Scientist: Our target is a pyridoxamine 5'-phosphate oxidase N-terminal domain-containing protein from an unclassified Candidatus Omnitrophota organism.

Target sequence: MNFQGMMKEFNARKERLKTVSVGSCDQDRQPNCAPKMLVDVVLPNQVFILDYRFTRTYANITQNPQLSMSFMDDGAFTGYRFNGTCRLIESGDEYERVKEMWRKRLTSYQATRIVERIKGYYSARDAENILPDDFVIIKFEAVQGSVVKPDRILRACREDEHAPVRKKKTNEGR

Starting minibinder: GGDLDFVYFFLYQQFQEYLHHHSHNHPGFTEEDFDERMDQFNEFIKKLKDKGFKNPSEIFNAFHKFMRQFDS

Here is the predicted structure of the unmutated complex.
Amino acid sequence: MNFQGMMKEFNARKERLKTVSVGSCDQDRQPNCAPKMLVDVVLPNQVFILDYRFTRTYANITQNPQLSMSFMDDGAFTGYRFNGTCRLIESGDEYERVKEMWRKRLTSYQATRIVERIKGYYSARDAENILPDDFVIIKFEAVQGSVVKPDRILRACREDEHAPVRKKKTNEGR
Amino acid sequence: GGDLDFVYFFLYQQFQEYLHHHSHNHPGFTEEDFDERMDQFNEFIKKLKDKGFKNPSEIFNAFHKFMRQFDS
Repeated sequence: MNFQGMMKEFNARKERLKTVSVGSCDQDRQPNCAPKMLVDVVLPNQVFILDYRFTRTYANITQNPQLSMSFMDDGAFTGYRFNGTCRLIESGDEYERVKEMWRKRLTSYQATRIVERIKGYYSARDAENILPDDFVIIKFEAVQGSVVKPDRILRACREDEHAPVRKKKTNEGR
Repeated sequence: GGDLDFVYFFLYQQFQEYLHHHSHNHPGFTEEDFDERMDQFNEFIKKLKDKGFKNPSEIFNAFHKFMRQFDS
């Protein structure tokens, strides 16, 4: 499985994933790991994550844009890890687009409980649920991926156009 | 467990990250201060759950208003 395949697997799981684990560090290499809410995955390599200005994660990103994220597919005993860089989106057209993606995602979580709501039946009440601008968006660009299964580890880089060869010597557990 | 439990777990994680970061930056912030703010947050979450919001945007809006008391 190549890097694009790993990103496609992430994208396919985004509706079931609520959070991802986010690793950051400051300029002194002091690490932090915290769960963050997933906003969206946009192929080929972008991930949008919810954060706040009051967190250690935010403080670390302002000093060091390198980021790691991971999640598990609990049904398959499969772990995913992505490394790359990020930037903070705090205002402007891109922020408003991602804020709308976030609002739609939140609405989808209530859809099965509010069956009386009709498509296109939005009113002034929907305007009452406009999210304030208190949150920030982490735009993560993945450049390296790892998929860990019970019997093997797969690794790939974004700029690799062919399927990467698995490590054969020490991590091949077959 | 309802569909919105993950929202409350997420908010707990953000608030704990806030407290740990705040404590790191403020040497005079005691364990008693930490516990007091956690108690405020626990009371806030209990009141929020008692309202029974069905729209997670309402939960986030309430959390944002709650956190503004700690701005500055």

How does it sit?

Colleague: Structures and outcomes here are all model predictions, plausible but untested. Binder helix 1 sets Phe6 and Phe10 against target Met37, and Glu17 beside Lys36. Helix 3 brings Phe60 to target Trp102 and Leu106, and Phe63 to Tyr52 and Phe54.

Scientist: With that design as the baseline, take F10K/H21L. Binder Phe10 rests on target Lys36, Met37, Leu50 and Tyr52, and His21 on Thr55 and Arg56. How is binding strength affected?

Colleague: Predicted strength falls sharply, and no reliable pose emerges. Lysine probably buries a charge in a greasy patch, though Leu21 may share the blame.

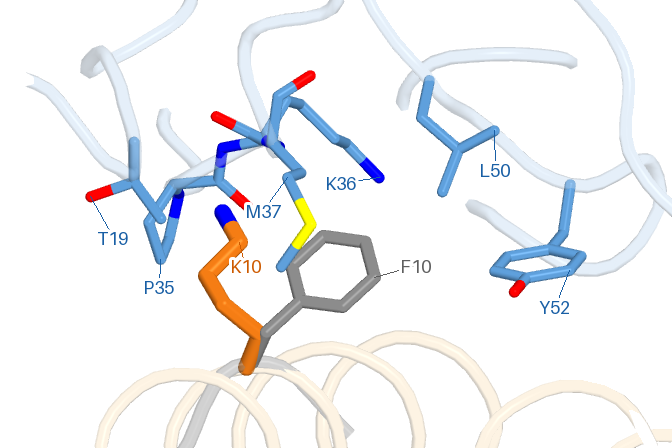
F10K overlaid on the baseline pose near target Met37, Leu50 and Tyr52, with the old side chain gray, the new orange and target residues blue. In every panel, a dashed line is a polar contact in that particular model; the description keeps to bonds found in a majority of the models.

Scientist: In H20S/S57I, binder His20 has no lasting contact, and Ser57 grazes target Leu106, Asn129 and Leu131. Which way does binding move?

Colleague: Upward, in the model, making this the baseline. Ile57 packs against all three plus Arg103, while Ser20 makes no lasting contact. Filling that partly hydrophobic hollow is the likely gain, though neither swap appears alone.

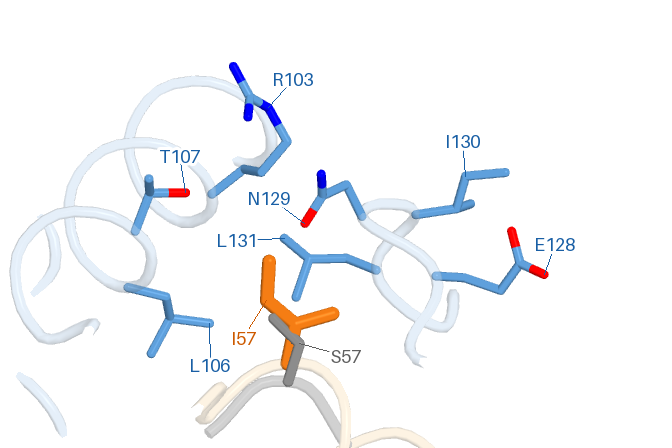
S57I among target Arg103, Leu106, Asn129 and Leu131.

Scientist: Now D3F/E17D. Binder Asp3 has no stable partner in this baseline. Glu17 forms a salt bridge with target Lys36 and hydrogen bonds with Asn32, Thr57 and Arg56's backbone. Is the interaction likely to be reinforced?

Colleague: No, likely undermined, so the baseline stays. Asp17 keeps those partners, and Phe3 reaches target Lys18, Leu106 and Tyr109. But binder Phe6 loses Tyr109 and Phe10 loses Tyr52, so the new ring may displace its neighbours.

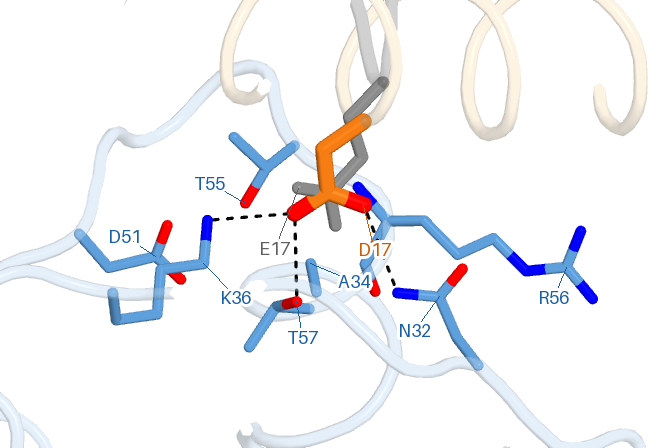
E17D beside target Asn32, Lys36, Arg56 and Thr57.

Scientist: What is the impact of H21N/E43D? Binder His21 leans on target Thr55 and Arg56, while Glu43 has no regular contact.

Colleague: Predicted strength is about the same, and neither swap is kept. Asn21 adds hydrogen bonds to target Arg56 and Phe54's backbone, while Asp43 stays unengaged. Perhaps the new bonds only repay the cost of shedding water.

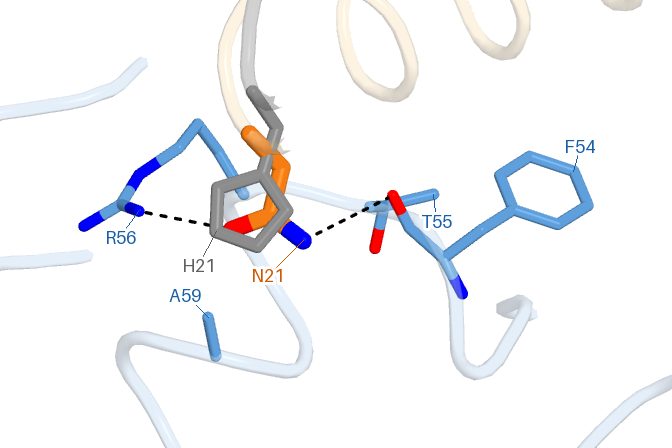
H21N near target Phe54, Thr55 and Arg56.

Scientist: E17Y/M67S changes the binder's partner for target Lys36, and the methionine lying on target Phe54. Up or down?

Colleague: Steeply down in the prediction, with no dependable pose, so it is dropped. Tyrosine is presumably too bulky for that polar site and cannot form the salt bridge. Serine also offers Phe54 little cover.

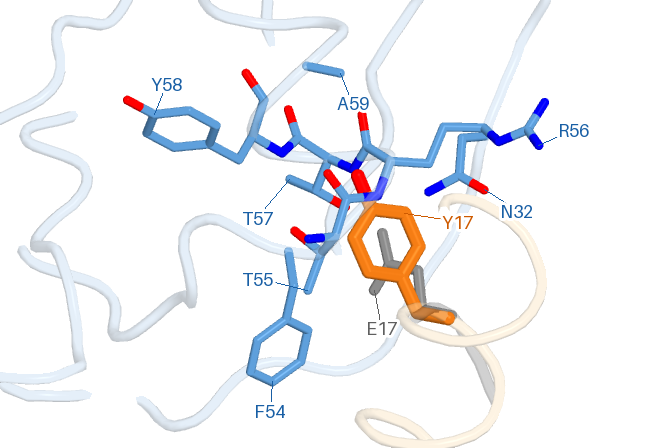
E17Y overlaid on the baseline pose near target Asn32, Thr55, Arg56 and Thr57.

Scientist: Consider E17D/K54E/H64P. Besides Glu17, it replaces binder Lys54, which skims target Gln110, Ala111 and Ile114, and His64, which touches Pro132 and hydrogen-bonds to Asp134. Does it reinforce the interaction?

Colleague: No, it likely undermines it, and the baseline holds. Asp17 retains the salt bridge and Glu54 stays peripheral. Pro64 loses Pro132 and the hydrogen bond, and proline tends to distort helices, making it the main suspect.

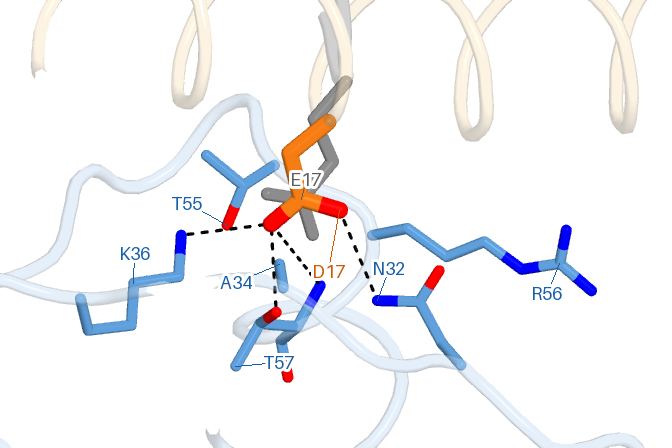
E17D with target Asn32, Ala34, Lys36 and Thr57.

Scientist: And E17D/H21N, replacing the binder glutamate at target Lys36 and the histidine on Thr55 and Arg56? What happens to binding strength?

Colleague: Predicted strength increases, and both swaps enter the baseline. Asp17 keeps the salt bridge, adds packing on target Ala34 and bonds backbone to backbone with Arg56. Asn21 again bonds to Phe54 and Arg56. Shorter side chains may seat helix 1 more snugly together. Neither was in an improved mutant before, so the accompanying swaps evidently matter.

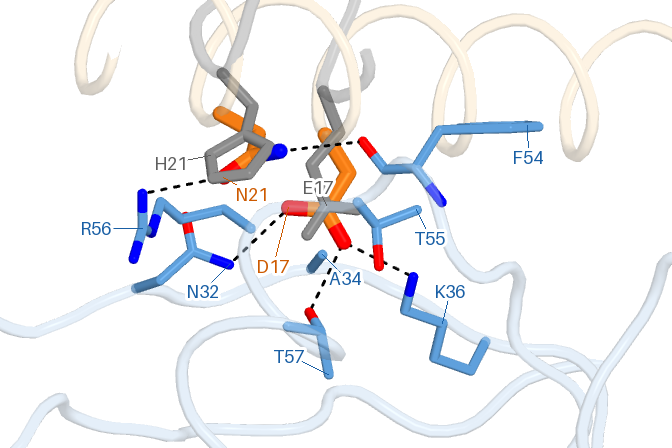
E17D and H21N with target Lys36, Phe54, Thr55 and Arg56.

Scientist: In N25F/F63M, binder Asn25 just brushes target Arg56, and Phe63 packs against Tyr52 and Phe54. In which direction does binding go?

Colleague: Downward, by prediction, so we keep the baseline. Met63 hardly reaches either ring, and Phe25 only grazes target Ala59 and Gln63. A flexible methionine probably cannot match ring-on-ring packing.

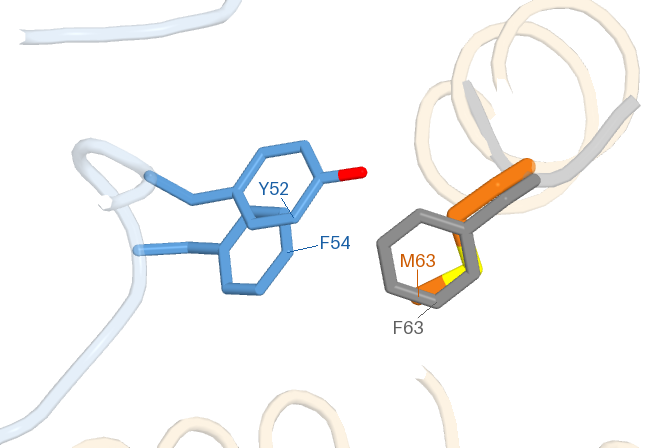
F63M beside target Tyr52 and Phe54.

Scientist: Would F6I/S20H/K54L strengthen the interaction? Binder Phe6 lies on target Lys18, Met37 and Tyr109, Ser20 now rests on Arg56, and Lys54 skims Gln110.

Colleague: No, it likely weakens it, and is set aside. Ile6 keeps only Lys18, while His20 and Leu54 make glancing contacts. Isoleucine may be too short to span the ring's patch.

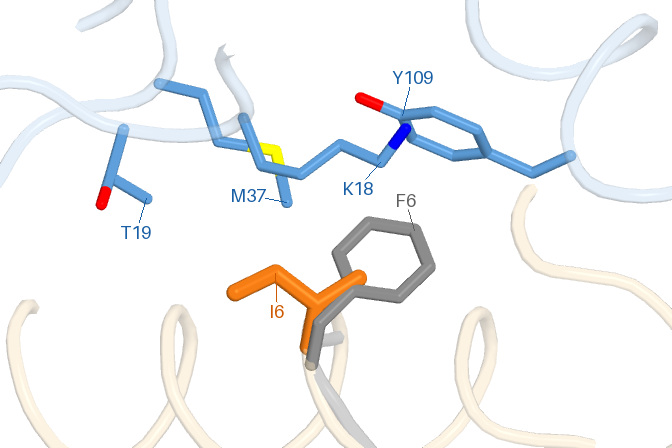
F6I near target Lys18, Met37 and Tyr109.

Scientist: Take Q14R/H24N. Binder Gln14 hydrogen-bonds to target Lys36 and Pro35's backbone and touches Tyr52, while His24 sits on Arg56. What is the effect?

Colleague: Predicted strength drops heavily, with no trustworthy pose, so the baseline remains. Arginine would plausibly crowd the site and repel Lys36, though Asn24's part cannot be separated.

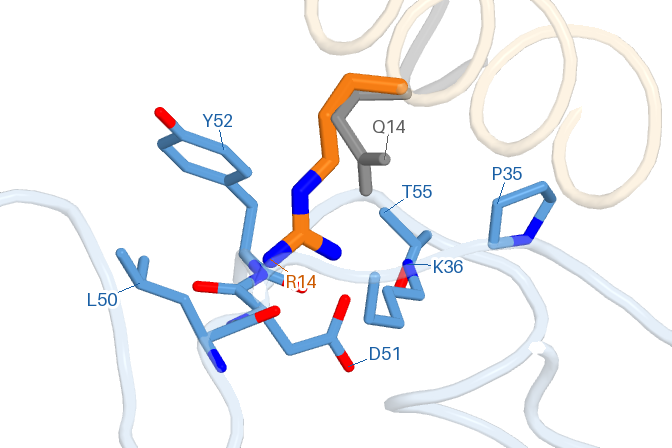
Q14R overlaid on the baseline pose near target Pro35, Lys36 and Tyr52.

Scientist: D17Y/N25S/F63L alters binder Asp17, paired with target Lys36, Asn25, grazing Arg56, and Phe63, on Tyr52 and Phe54. Which way does binding shift?

Colleague: Far downward in the model, and nothing carries forward. The pose is again too uncertain to read. Both Tyr17 mutants behave this way, suggesting the site wants an acid, though losing Phe63's ring may contribute.

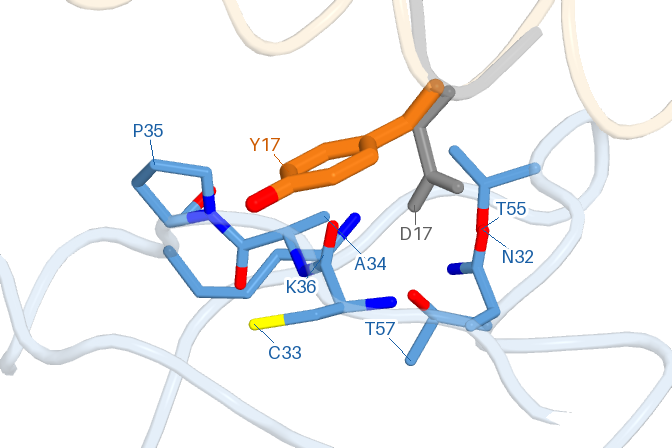
D17Y overlaid on the baseline pose near target Asn32, Lys36 and Thr57.

Scientist: With N21Q/N55F, binder Asn21 bonds to target Arg56 and Phe54's backbone, while binder Asn55 touches target Gln110 and bonds to Asn129. Is the interaction reinforced?

Colleague: No, likely undermined, leaving the baseline in place. Gln21 keeps Arg56 but loses the backbone bond. Phe55 merely brushes target Arg113 and Glu128, and binder Ile57 slips off Leu106 and Asn129. Both asparagines seem well sized for their polar partners.

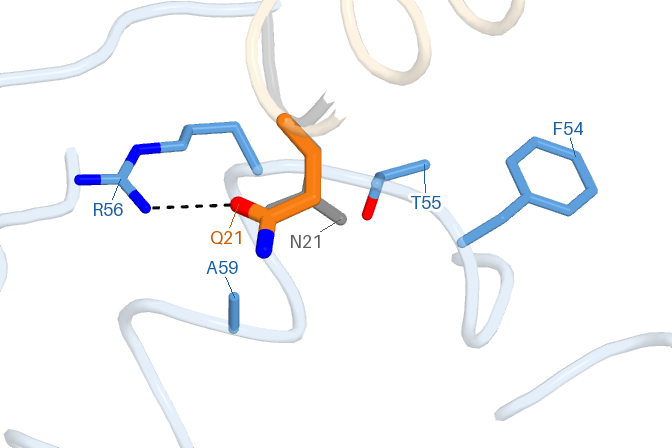
N21Q near target Phe54, Thr55 and Arg56.

Scientist: How does S20W/I57L affect binding strength? Binder Ser20 rests on target Arg56, and Ile57 on Leu106, Asn129 and Leu131.

Colleague: Predicted strength decreases greatly, so both are discarded. Trp20 scarcely meets Arg56, and binder His64 trades its bond to target Asp134 for one to Tyr52. Leu57 keeps all three partners and adds Arg103. The contacts don't explain so large a fall.

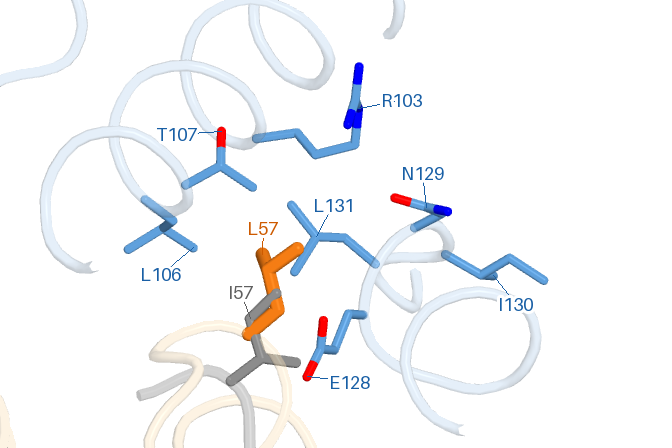
I57L among target Arg103, Leu106, Asn129 and Leu131.

Scientist: S20Q/F60Y changes that same serine, and binder Phe60, which nestles against target Trp102, Leu106 and Pro132. Does binding go up or down?

Colleague: Down, as modelled, and the baseline stands. Gln20 still meets Arg56, but Tyr60 loses Pro132, and binder Phe6, Phe10 and Pro56 lose some packing. The hydroxyl may fit poorly in this nonpolar pocket.

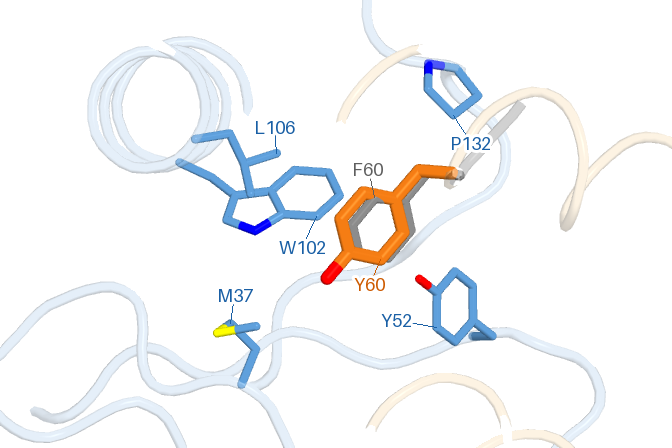
F60Y beside target Trp102, Leu106 and Pro132.

Scientist: In Q13S/E58K/N61W, binder Gln13 touches target Pro35, Glu58 grazes Asn129, and Asn61 meets Pro132 and bonds to Ile130's backbone. Is a stronger interaction likely?

Colleague: Yes, likely reinforced, and this becomes the baseline. Ser13 bonds to target Pro35's backbone, Lys58 forms a salt bridge with Glu128, and Trp61 keeps the Ile130 bond while covering Leu131 and Pro132. Binder Phe9 also settles on target Thr19 and Pro35. Each swap could help, but none is isolated.

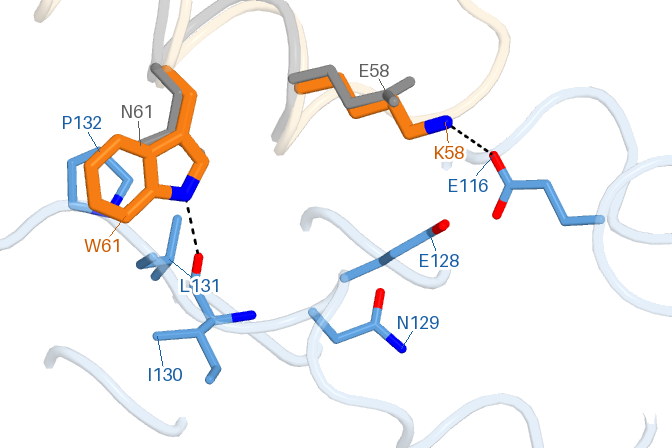
N61W and E58K with target Glu128, Ile130, Leu131 and Pro132.

Scientist: Which design is best overall?

Colleague: That one, carrying Q13S/E17D/H20S/H21N/S57I/E58K/N61W. It is predicted to bind far better than the start, with a confidently modelled interface.

Final sequence: GGDLDFVYFFLYSQFQDYLSNHSHNHPGFTEEDFDERMDQFNEFIKKLKDKGFKNPIKIFWAFHKFMRQFDS

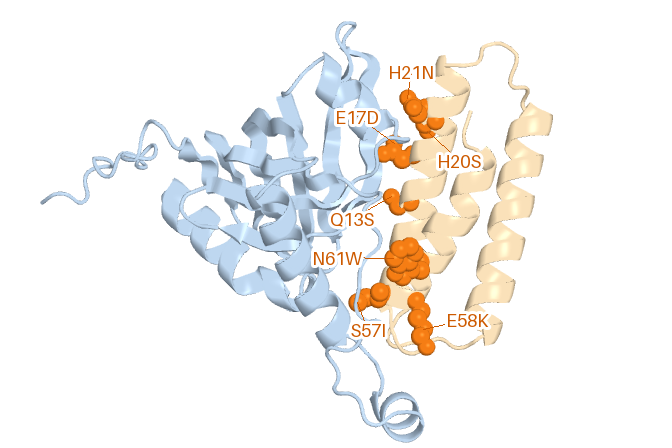
The final complex, with the target pale blue, the binder pale orange and side chains that differ from the start as orange spheres.

Scientist: So what does this target want from a binder?

Colleague: The predictions favor phenylalanines at binder positions 6, 10, 60 and 63, covering target Met37, Leu50, Tyr52, Phe54, Trp102 and Leu106. The polar stretch around target Pro35, Lys36 and Arg56 suits Ser13, Gln14, an acid at 17, and compact Ser20 and Asn21. The target loop from Glu128 to Asp134 suits binder Asn55, hydrophobic Ile57, positive Lys58, broad Trp61 and hydrogen-bonding His64.

They argue against a positive charge at 10 or 14, tyrosine at 17 or 60, bulk at 20, proline in helix 3, and giving up the rings at 6 or 63. Since every mutant combines swaps, these preferences remain inferences.